Designing a minibinder against a Bacillus single-stranded DNA-binding protein

The target was a single-stranded DNA-binding protein from Bacillus, and the starting design was a 76-residue minibinder.

Target sequence: MHQIITITGRLTRDPESNTYGEKTVCRFAVAVDDGYGDKKTTDFFNVSVWGKMGEKVQRYQKKGSVVQVIGKMKSSKKDKTTYWELRANNIVFFTFDNNSNQQQNNFEMFTDDINISDDDLPF

Starting design: NDLEDLKEDEREFAFYQWNFIQVLRDAEEIMEEFRENGEDDEEAAERIMRRMEAYMANYMRRMARVAARIARRRAQ

A model of the two together, with the target as the first chain:
């Protein structure tokens, strides 16, 4: 079975990373607008990304950065509450940040099939 | 405006709460992977647990600060 979820939006705050030995995860929220003016709505997505892609997010993205996230929805449960996250397979950076002296490849993507390389494991 | 500020605070609280839960699950999954792979490195396991505990404590403190801010805004 297979799913692919793609969103494009802006980070609502700076990303945060957690490191456990050699494993690192970066987590952030993405605001996705739909519509214009007083008909505009905004949905918020919790995103996680493991490994080297997450390190790049932590290094180069901040509140307000525009990204495209490609991944799978994953659920977790604690005390009868279900938490959803979009676990990223790939992230495309659209923000042209003057704080970087590199002309980053705006389409820096690390992509594989579903259940991806050794970087696909959440840990 | 005040309503948008409150909504942002509530999203900040929810973000920390989500991270708190995920940190616990991160550690559980990594420790389970160690056991399934037959790895018996007690120092590595202890380091992971210490990282988990530190992250959870940090998110708990941040949640408390945001909760206090929310309460002050609602009292106005």
């Amino acid at each position: 079975m297979h799913q692919i979820i793609t969103i494009t939006g802006r980070l609502t705050r700076d990303p945060e990373s957690n490191t456990y030995g050699e494993k690192t995860v970066c987590r952030f929220a993405v605001a996705v607008d739909d519509g214009y003016g007083d008909k505009k709505t905004t949905d918020f997505f919790n995103v996680s990304v493991w490994g080297k892609m997450g390190e790049k997010v932590q290094r180069y993205q901040k509140k307000g950065s525009v990204v495209q996230v490609i991944g799978k929805m994953k659920s977790s449960k604690k005390d009868k509450t279900t938490y959803w996250e979009l676990r990223a397979n790939n992230i495309v950076f659209f923000t042209f940040d003057n704080n970087s002296n590199q002309q980053q490849n705006n389409f820096e993507m690390f992509t594989d099939d579903i259940n991806i390389s050794d970087d696909d494991l959440p840990f | 405006n005040d309503l948008e500020d409150l909504k942002e605070d509530e999203r900040e609280f929810a973000f920390y709460q989500w991270n708190f839960i995920q940190v616990l699950r991160d550690a559980e999954e990594i420790m389970e992977e160690f056991r399934e792979n037959g790895e018996d490195d007690e120092e590595a396991a202890e380091r992971i647990m210490r990282r988990m505990e530190a992250y959870m404590a940090n998110y708990m403190r941040r949640m408390a600060r945001v909760a206090a801010r929310i309460a002050r805004r609602r009292a106005q």

All structures and changes in binding described here were computed, not measured.

The starting design laid two helices against the target's strands and neighbouring loops. On helix 1, the binder's F15 rested on target R13, E16, F28 and A29, and its W18 on target R27, N46, Y83 and E85. Farther along, binder D26 hydrogen-bonded to target Y20, lay against target W50 and formed a salt bridge with target R27. From helix 2, binder I48 and Y55 also met target Y20, while binder Y59 and R62 engaged target E16. Each trial mutated the best design so far and was compared with it.

Trial 1. I'd call E12Q/Q17E/I48N/Y55E a heavy loser for predicted binding. Binder E12 had been paired with target R13, and binder Q17 had grazed target Y83. On helix 2, I48 had leaned on target Y20, while Y55 covered target N18 and Y20 and hydrogen-bonded to the backbone of target T19. The variant could not be placed reliably, so its contacts were unknown. Putting polar side chains where greasy and aromatic ones had met Y20 was a plausible cause, but no single mutation could be blamed.

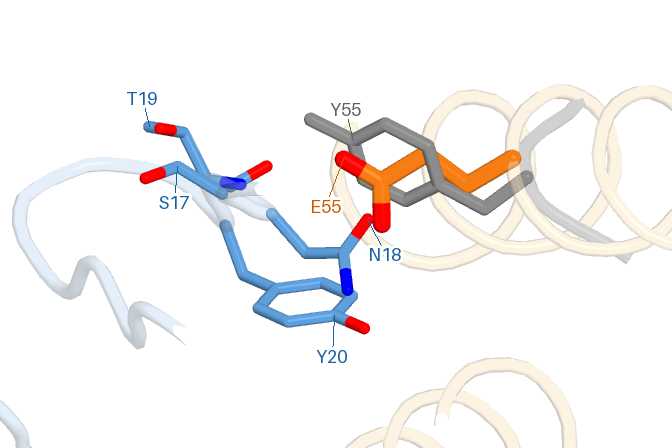
Y55E overlaid on the earlier pose near target N18, T19 and Y20, with the old side chain gray, the new one orange and target residues blue. Dashes in these pictures mark polar contacts in a single prediction; a bond that most other predictions lack is treated as absent in the text.

Trial 2. As a variant of the starting design, N19D/Q22W/L24D/I30W was predicted to be a much weaker binder. All these mutations lay on helix 1. Binder N19 had brushed target N18 and R27, and Q22 had lain against target R27 while hydrogen-bonding to target S76. Binder L24 had touched target K78, and I30 target Y20 and K23. No trustworthy pose emerged. The tryptophans may have crowded the interface, though their effect could not be separated from that of the added negative charges.

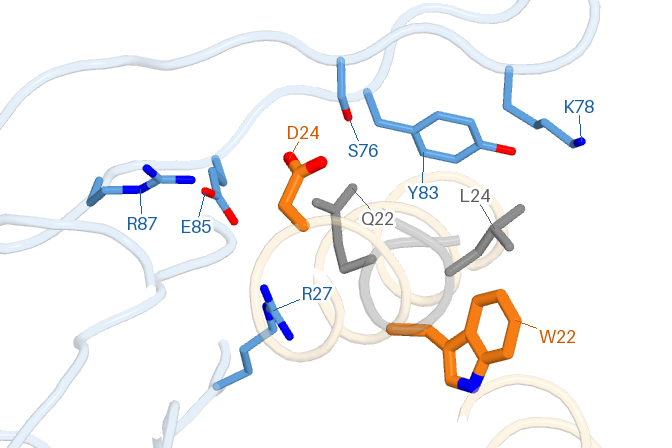
Q22W and L24D overlaid on the earlier pose, with target R27, S76, K78 and Y83.

Trial 3. With E29F, the binder was expected to hold the target less firmly. E29, on helix 1, had rested against target F123. A phenylalanine might seem a natural partner for that ring, but F29 found no lasting contact, and neighbouring binder I30 lost touch with target K23. An aromatic side chain apparently had nowhere useful to settle here.

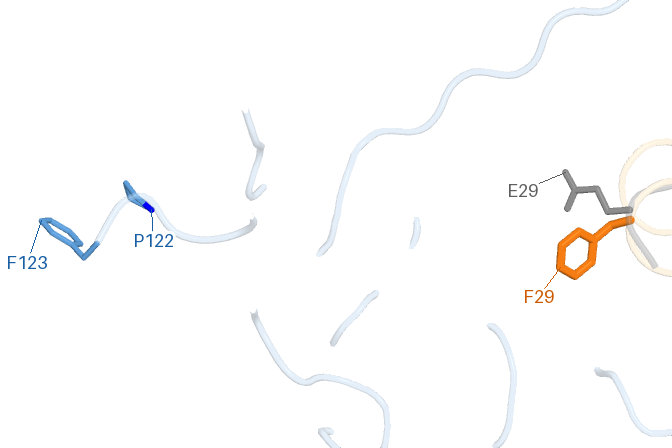
E29F beside target P122 and F123.

Trial 4. I'd call D26E a major loss for predicted binding. The helix 1 aspartate had combined a hydrogen bond to target Y20, packing against target Y20 and W50, and a salt bridge to target R27. Glutamate kept the charge and added just one methylene group, yet the complex no longer had a dependable pose. This suggested that the site needed its carboxylate at a precise distance from the helix.

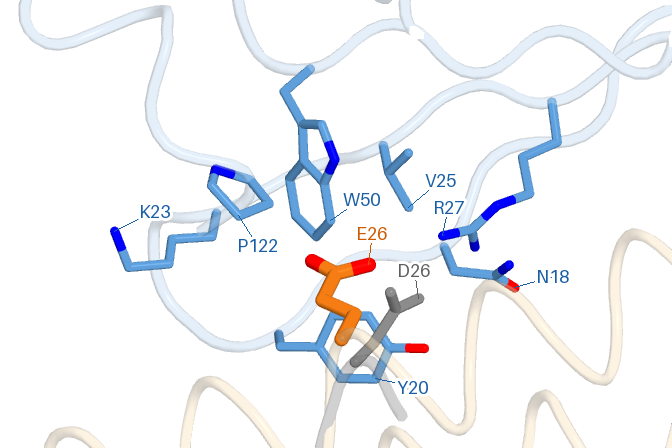
D26E overlaid on the earlier pose, among target Y20, R27 and W50.

Trial 5. As a variant of the starting design, Q22M was a stronger binder in the model. Methionine gave up the glutamine's hydrogen bond to target S76, kept its packing on target R27 and added target E85. Elsewhere on helix 1, W18 gained a hydrogen bond to the backbone of target W84, and R25 gained one to target S76 along with a salt bridge to target E85. A flexible, nonpolar side chain probably fitted well against the hydrocarbon portions of R27 and E85 while letting its neighbours settle. Q22M was carried forward in the new best design so far.

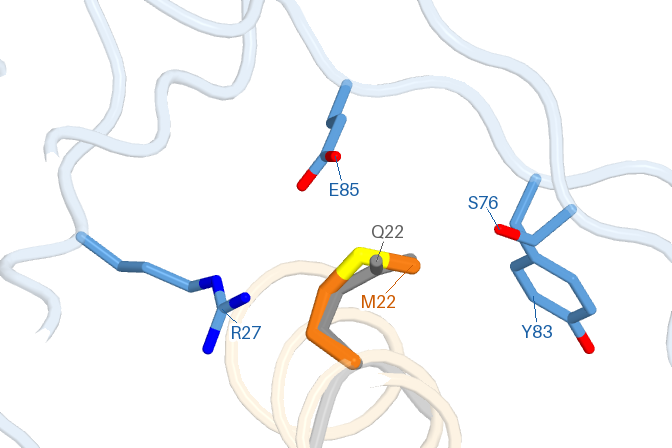
Q22M, with the old binder overlaid on the new pose, near target R27, S76 and E85.

Trial 6. With M22Y, the binder was predicted to grip the target less firmly. Tyrosine retained the contacts with target R27 and E85, reached target S76 and hydrogen-bonded to the backbone of target Y83. However, the pose shifted. Binder W18 traded its bond to the target W84 backbone for one to target E85, binder L24 left target K78, and binder R25 lost its salt bridge. The rigid ring seemed to win its contacts at the expense of the surrounding fit, so M22 stayed.

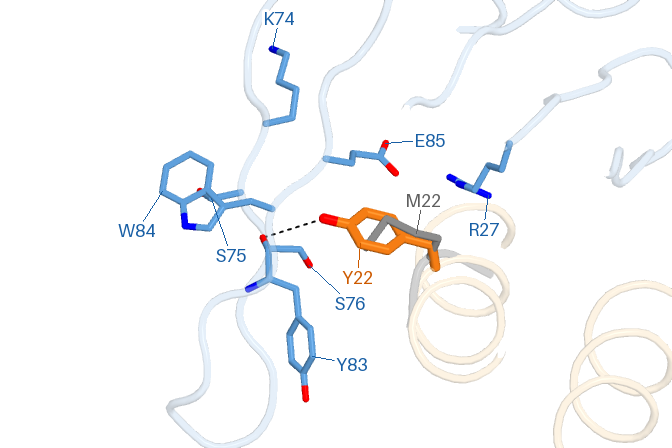
M22Y among target R27, S76, Y83 and E85.

Trial 7. I'd call R25Y a loser for modelled binding. R25, on helix 1, had sat close to the like charges of target R27 and R87, but had also bonded to target S76 and E85. Tyrosine removed that repulsion, rested on S76 and hydrogen-bonded to the backbone of target K77. The salt bridge was gone, binder M22 exchanged target E85 for Y83, and binder W18 lost its bond to the target W84 backbone. Those disturbances probably outweighed the gains.

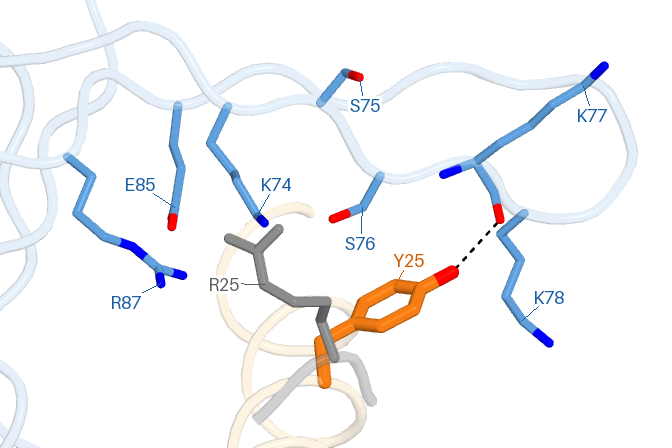
R25Y near target S76, K77, E85 and R87.

Trial 8. As a variant of the best design so far, R65D was computed to be about equally effective. Neither arginine nor aspartate at this helix 2 position made a persistent contact with the target, which probably explained why a full charge reversal mattered so little. R65 was retained.

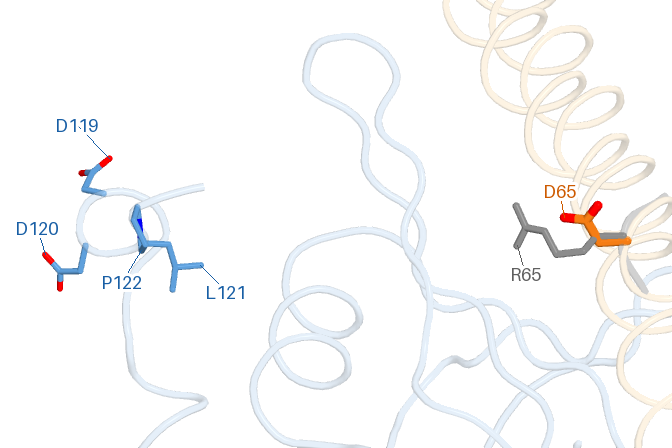
R65D with target D119, D120, L121 and P122.

Trial 9. With E29D/I30W/Y55F/R62A, the binder was predicted to hold the target far less firmly. On helix 1, E29 had by now been forming a salt bridge with target R87, and I30 still lay against target Y20 and K23. Their replacements both touched target F123 instead. On helix 2, F55 kept packing around target Y20 but lacked the hydroxyl that had bonded to the target T19 backbone, and A62 could not replace the salt bridge to target E16. Binder W18 also lost contacts with target W84 and E85. The combined loss of polar anchors was a likely cause, though the share of each mutation was unknown.

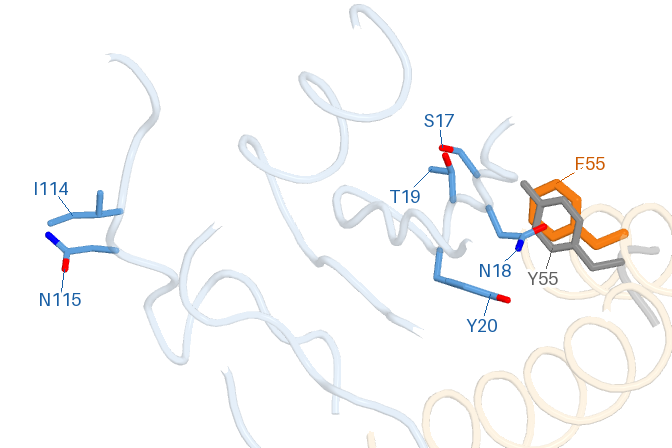
Y55F beside target N18, T19 and Y20.

Trial 10. I'd call D26L a severe loser for predicted binding. Leucine is close to aspartate in size and branching, but could supply neither the hydrogen bond to target Y20 nor the salt bridge to target R27. The model found no convincing pose. Together with D26E, this implied that the position needed both the charge and the short reach of aspartate.

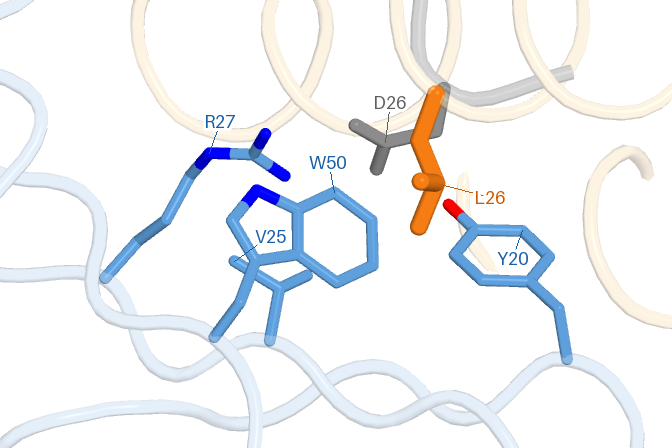
D26L overlaid on the earlier pose, among target Y20, V25, R27 and W50.

Trial 11. As a variant of the best design so far, E12V was expected to bind about as well. Valine, early in helix 1, still rested on target R13 but gave up the salt bridge, and binder L24 lost contact with target K78. The charge pair apparently added little, as is common where water can compete for the charges. The mutation was not kept.

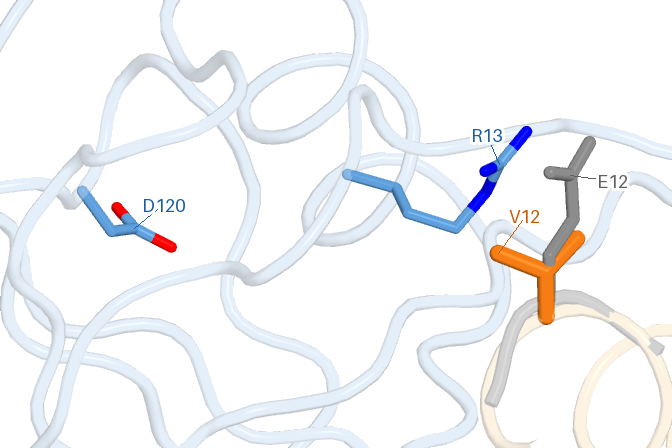
E12V with target R13 and D120.

Trial 12. With E8D/I21V/L24E/A64G, the binder held the target more firmly in the prediction. On helix 1, E24 turned the leucine's packing against target K78 into a salt bridge, and the smaller V21 kept the contacts with target K78 and Y83. Binder E8 had only skimmed target K63, and D8 made no regular contact; nor did either residue at position 64 of helix 2. Binder R25 lost its salt bridge to target E85, but helix 2 engaged the target's tail: R50 met target F123, while R51 bonded to that residue's backbone and paired with target D118. The charge match with K78 was an attractive explanation, but it was not tested alone, and the contacts did not explain the change at the tail. All four mutations were carried forward.

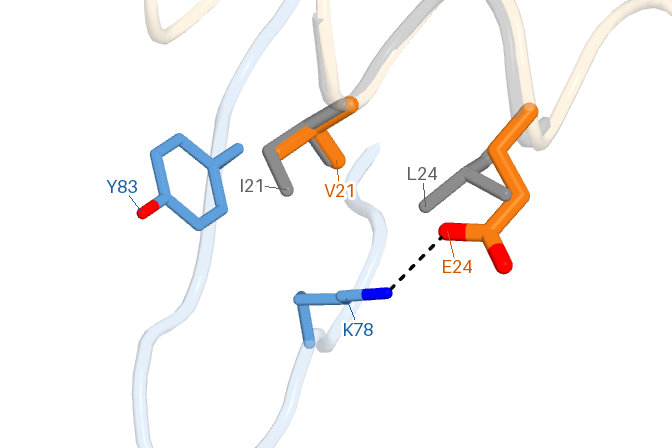
I21V and L24E beside target K78 and Y83.

Trial 13. I'd call Q17R a big loser for computed binding. The helix 1 glutamine had only grazed target Y83, yet the arginine variant had no reliable pose. So light a contact did not account for the result, although a longer, positively charged side chain may have been hard to accommodate.

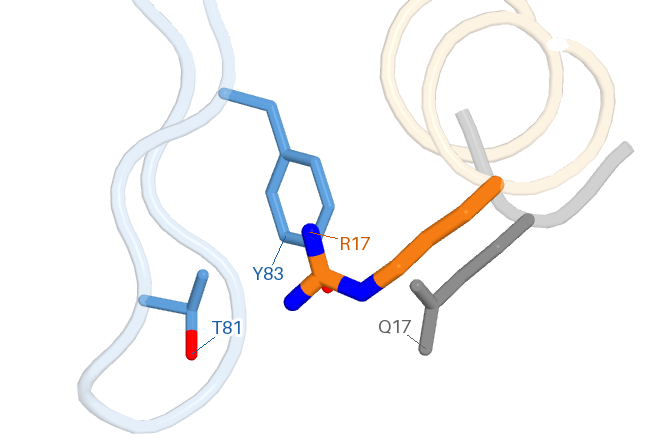
Q17R overlaid on the earlier pose, near target T81 and Y83.

Trial 14. As a variant of the best design so far, V23T was predicted to be a far weaker binder. V23, on helix 1, had lightly touched target N18, Y20 and R27. Threonine has almost the same shape, with a hydroxyl in place of a methyl, but the variant could not be positioned with confidence. The hydroxyl may have been left without a partner in a sheltered spot, though the contacts could not confirm this.

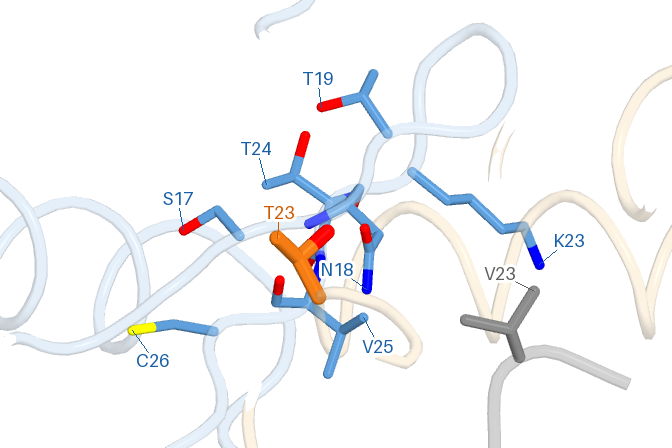
V23T overlaid on the earlier pose, near target N18, T19 and V25.

Trial 15. With N19Y/V23I/Y59H/R69L, the binder's modelled hold on the target was much looser. On helix 1, N19 and V23 had both just reached target N18 and R27. On helix 2, Y59 had hydrogen-bonded to target E16, while R69 had no stable contact. No credible pose was found. Extra bulk at positions 19 and 23, or a histidine too short to reach E16, could each have contributed.

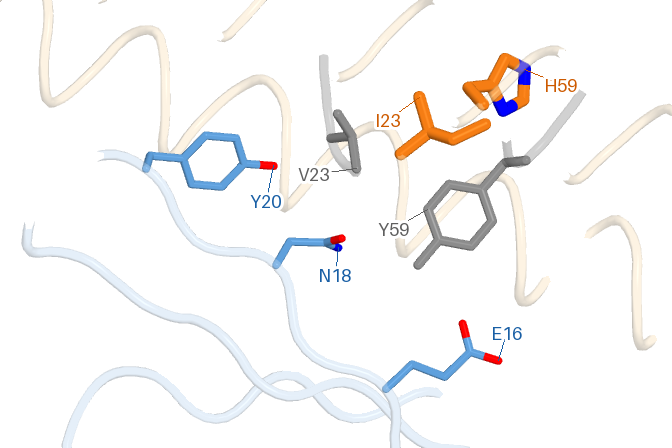
Y59H and V23I overlaid on the earlier pose, with target E16, N18 and Y20.

Trial 16. I'd call I48F a setback for predicted binding. Phenylalanine on helix 2 still lay against target Y20, as isoleucine had. Around it, however, binder I30 lost target K23, binder R50 lost target F123, and binder R51 no longer packed against Y20. The larger ring probably pushed neighbouring side chains out of place.

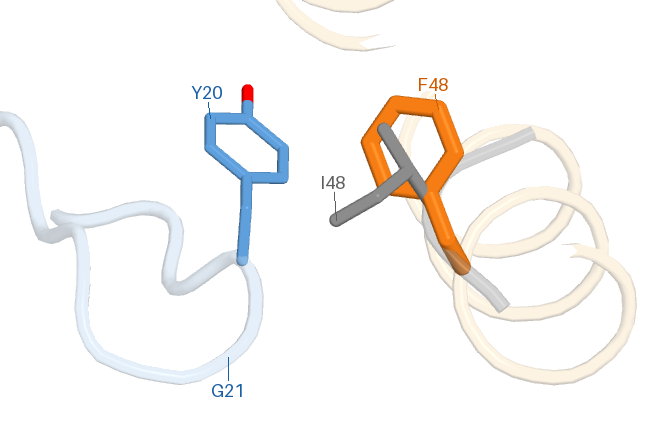
I48F beside target Y20 and G21.

Trial 17. As a variant of the best design so far, F15L/E33D/N58T/R69V was a weaker binder in the model. On helix 1, F15 had spread across target R13, R27, F28 and A29, whereas L15 only skimmed that area. Binder E33 had formed a salt bridge with target K23, which the shorter D33 scarcely reached. On helix 2, T58 lost the asparagine's hydrogen bond to the target I114 backbone and its contact with target I116, while position 69 stayed clear of the target. Binder W18 again lost its bond to target W84. Smaller side chains seemed to fall short of their partners, although none was tested separately.

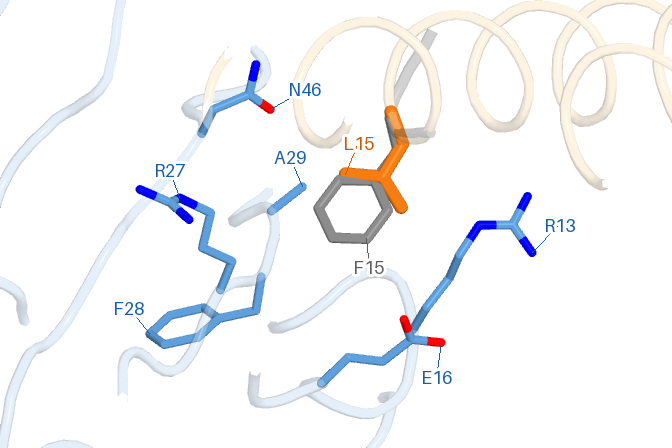
F15L among target R13, R27, F28 and A29.

The best design overall was the one from trial 12, carrying E8D/I21V/Q22M/L24E/A64G. It had a confidently modelled interface and was predicted to bind far better than the starting design.

Final design: NDLEDLKDDEREFAFYQWNFVMVERDAEEIMEEFRENGEDDEEAAERIMRRMEAYMANYMRRMGRVAARIARRRAQ

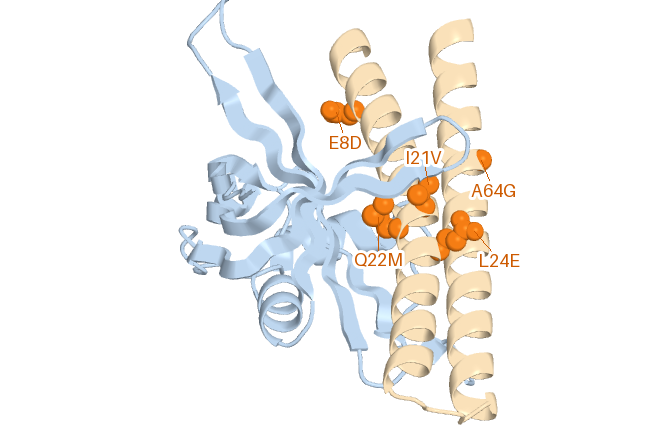
The final complex, with the target pale blue, the binder pale orange and the side chains that differ from the start as orange spheres.

For this target, the predictions favored a helix 1 built around aspartate at position 26, between target Y20, R27 and W50, and flexible, nonpolar methionine at position 22, against target R27 and E85. Arginine at 25 and valine at 23 were preferred to the replacements tried alone. Binder W18 was never mutated, but its hydrogen bond to the target W84 backbone came with an improvement and vanished in several weaker variants. Broad aromatic cover from binder F15 also looked useful, as did glutamates at 24, 29 and 33, long enough to reach target K78, R87 and K23, though that support came mostly from combined mutations.

On helix 2, the predictions favored isoleucine over phenylalanine at 48, beside target Y20. With less direct evidence, they supported Y55 against target T19 and Y20, Y59 and R62 facing target E16, and R50, R51 and N58 along the target's tail. Binder positions 12 and 65 tolerated the changes tried. The modelled results argued against new aromatic rings at 22, 25, 29 and 48, arginine at 17, a hydroxyl at 23, and either lengthening D26 or removing its charge.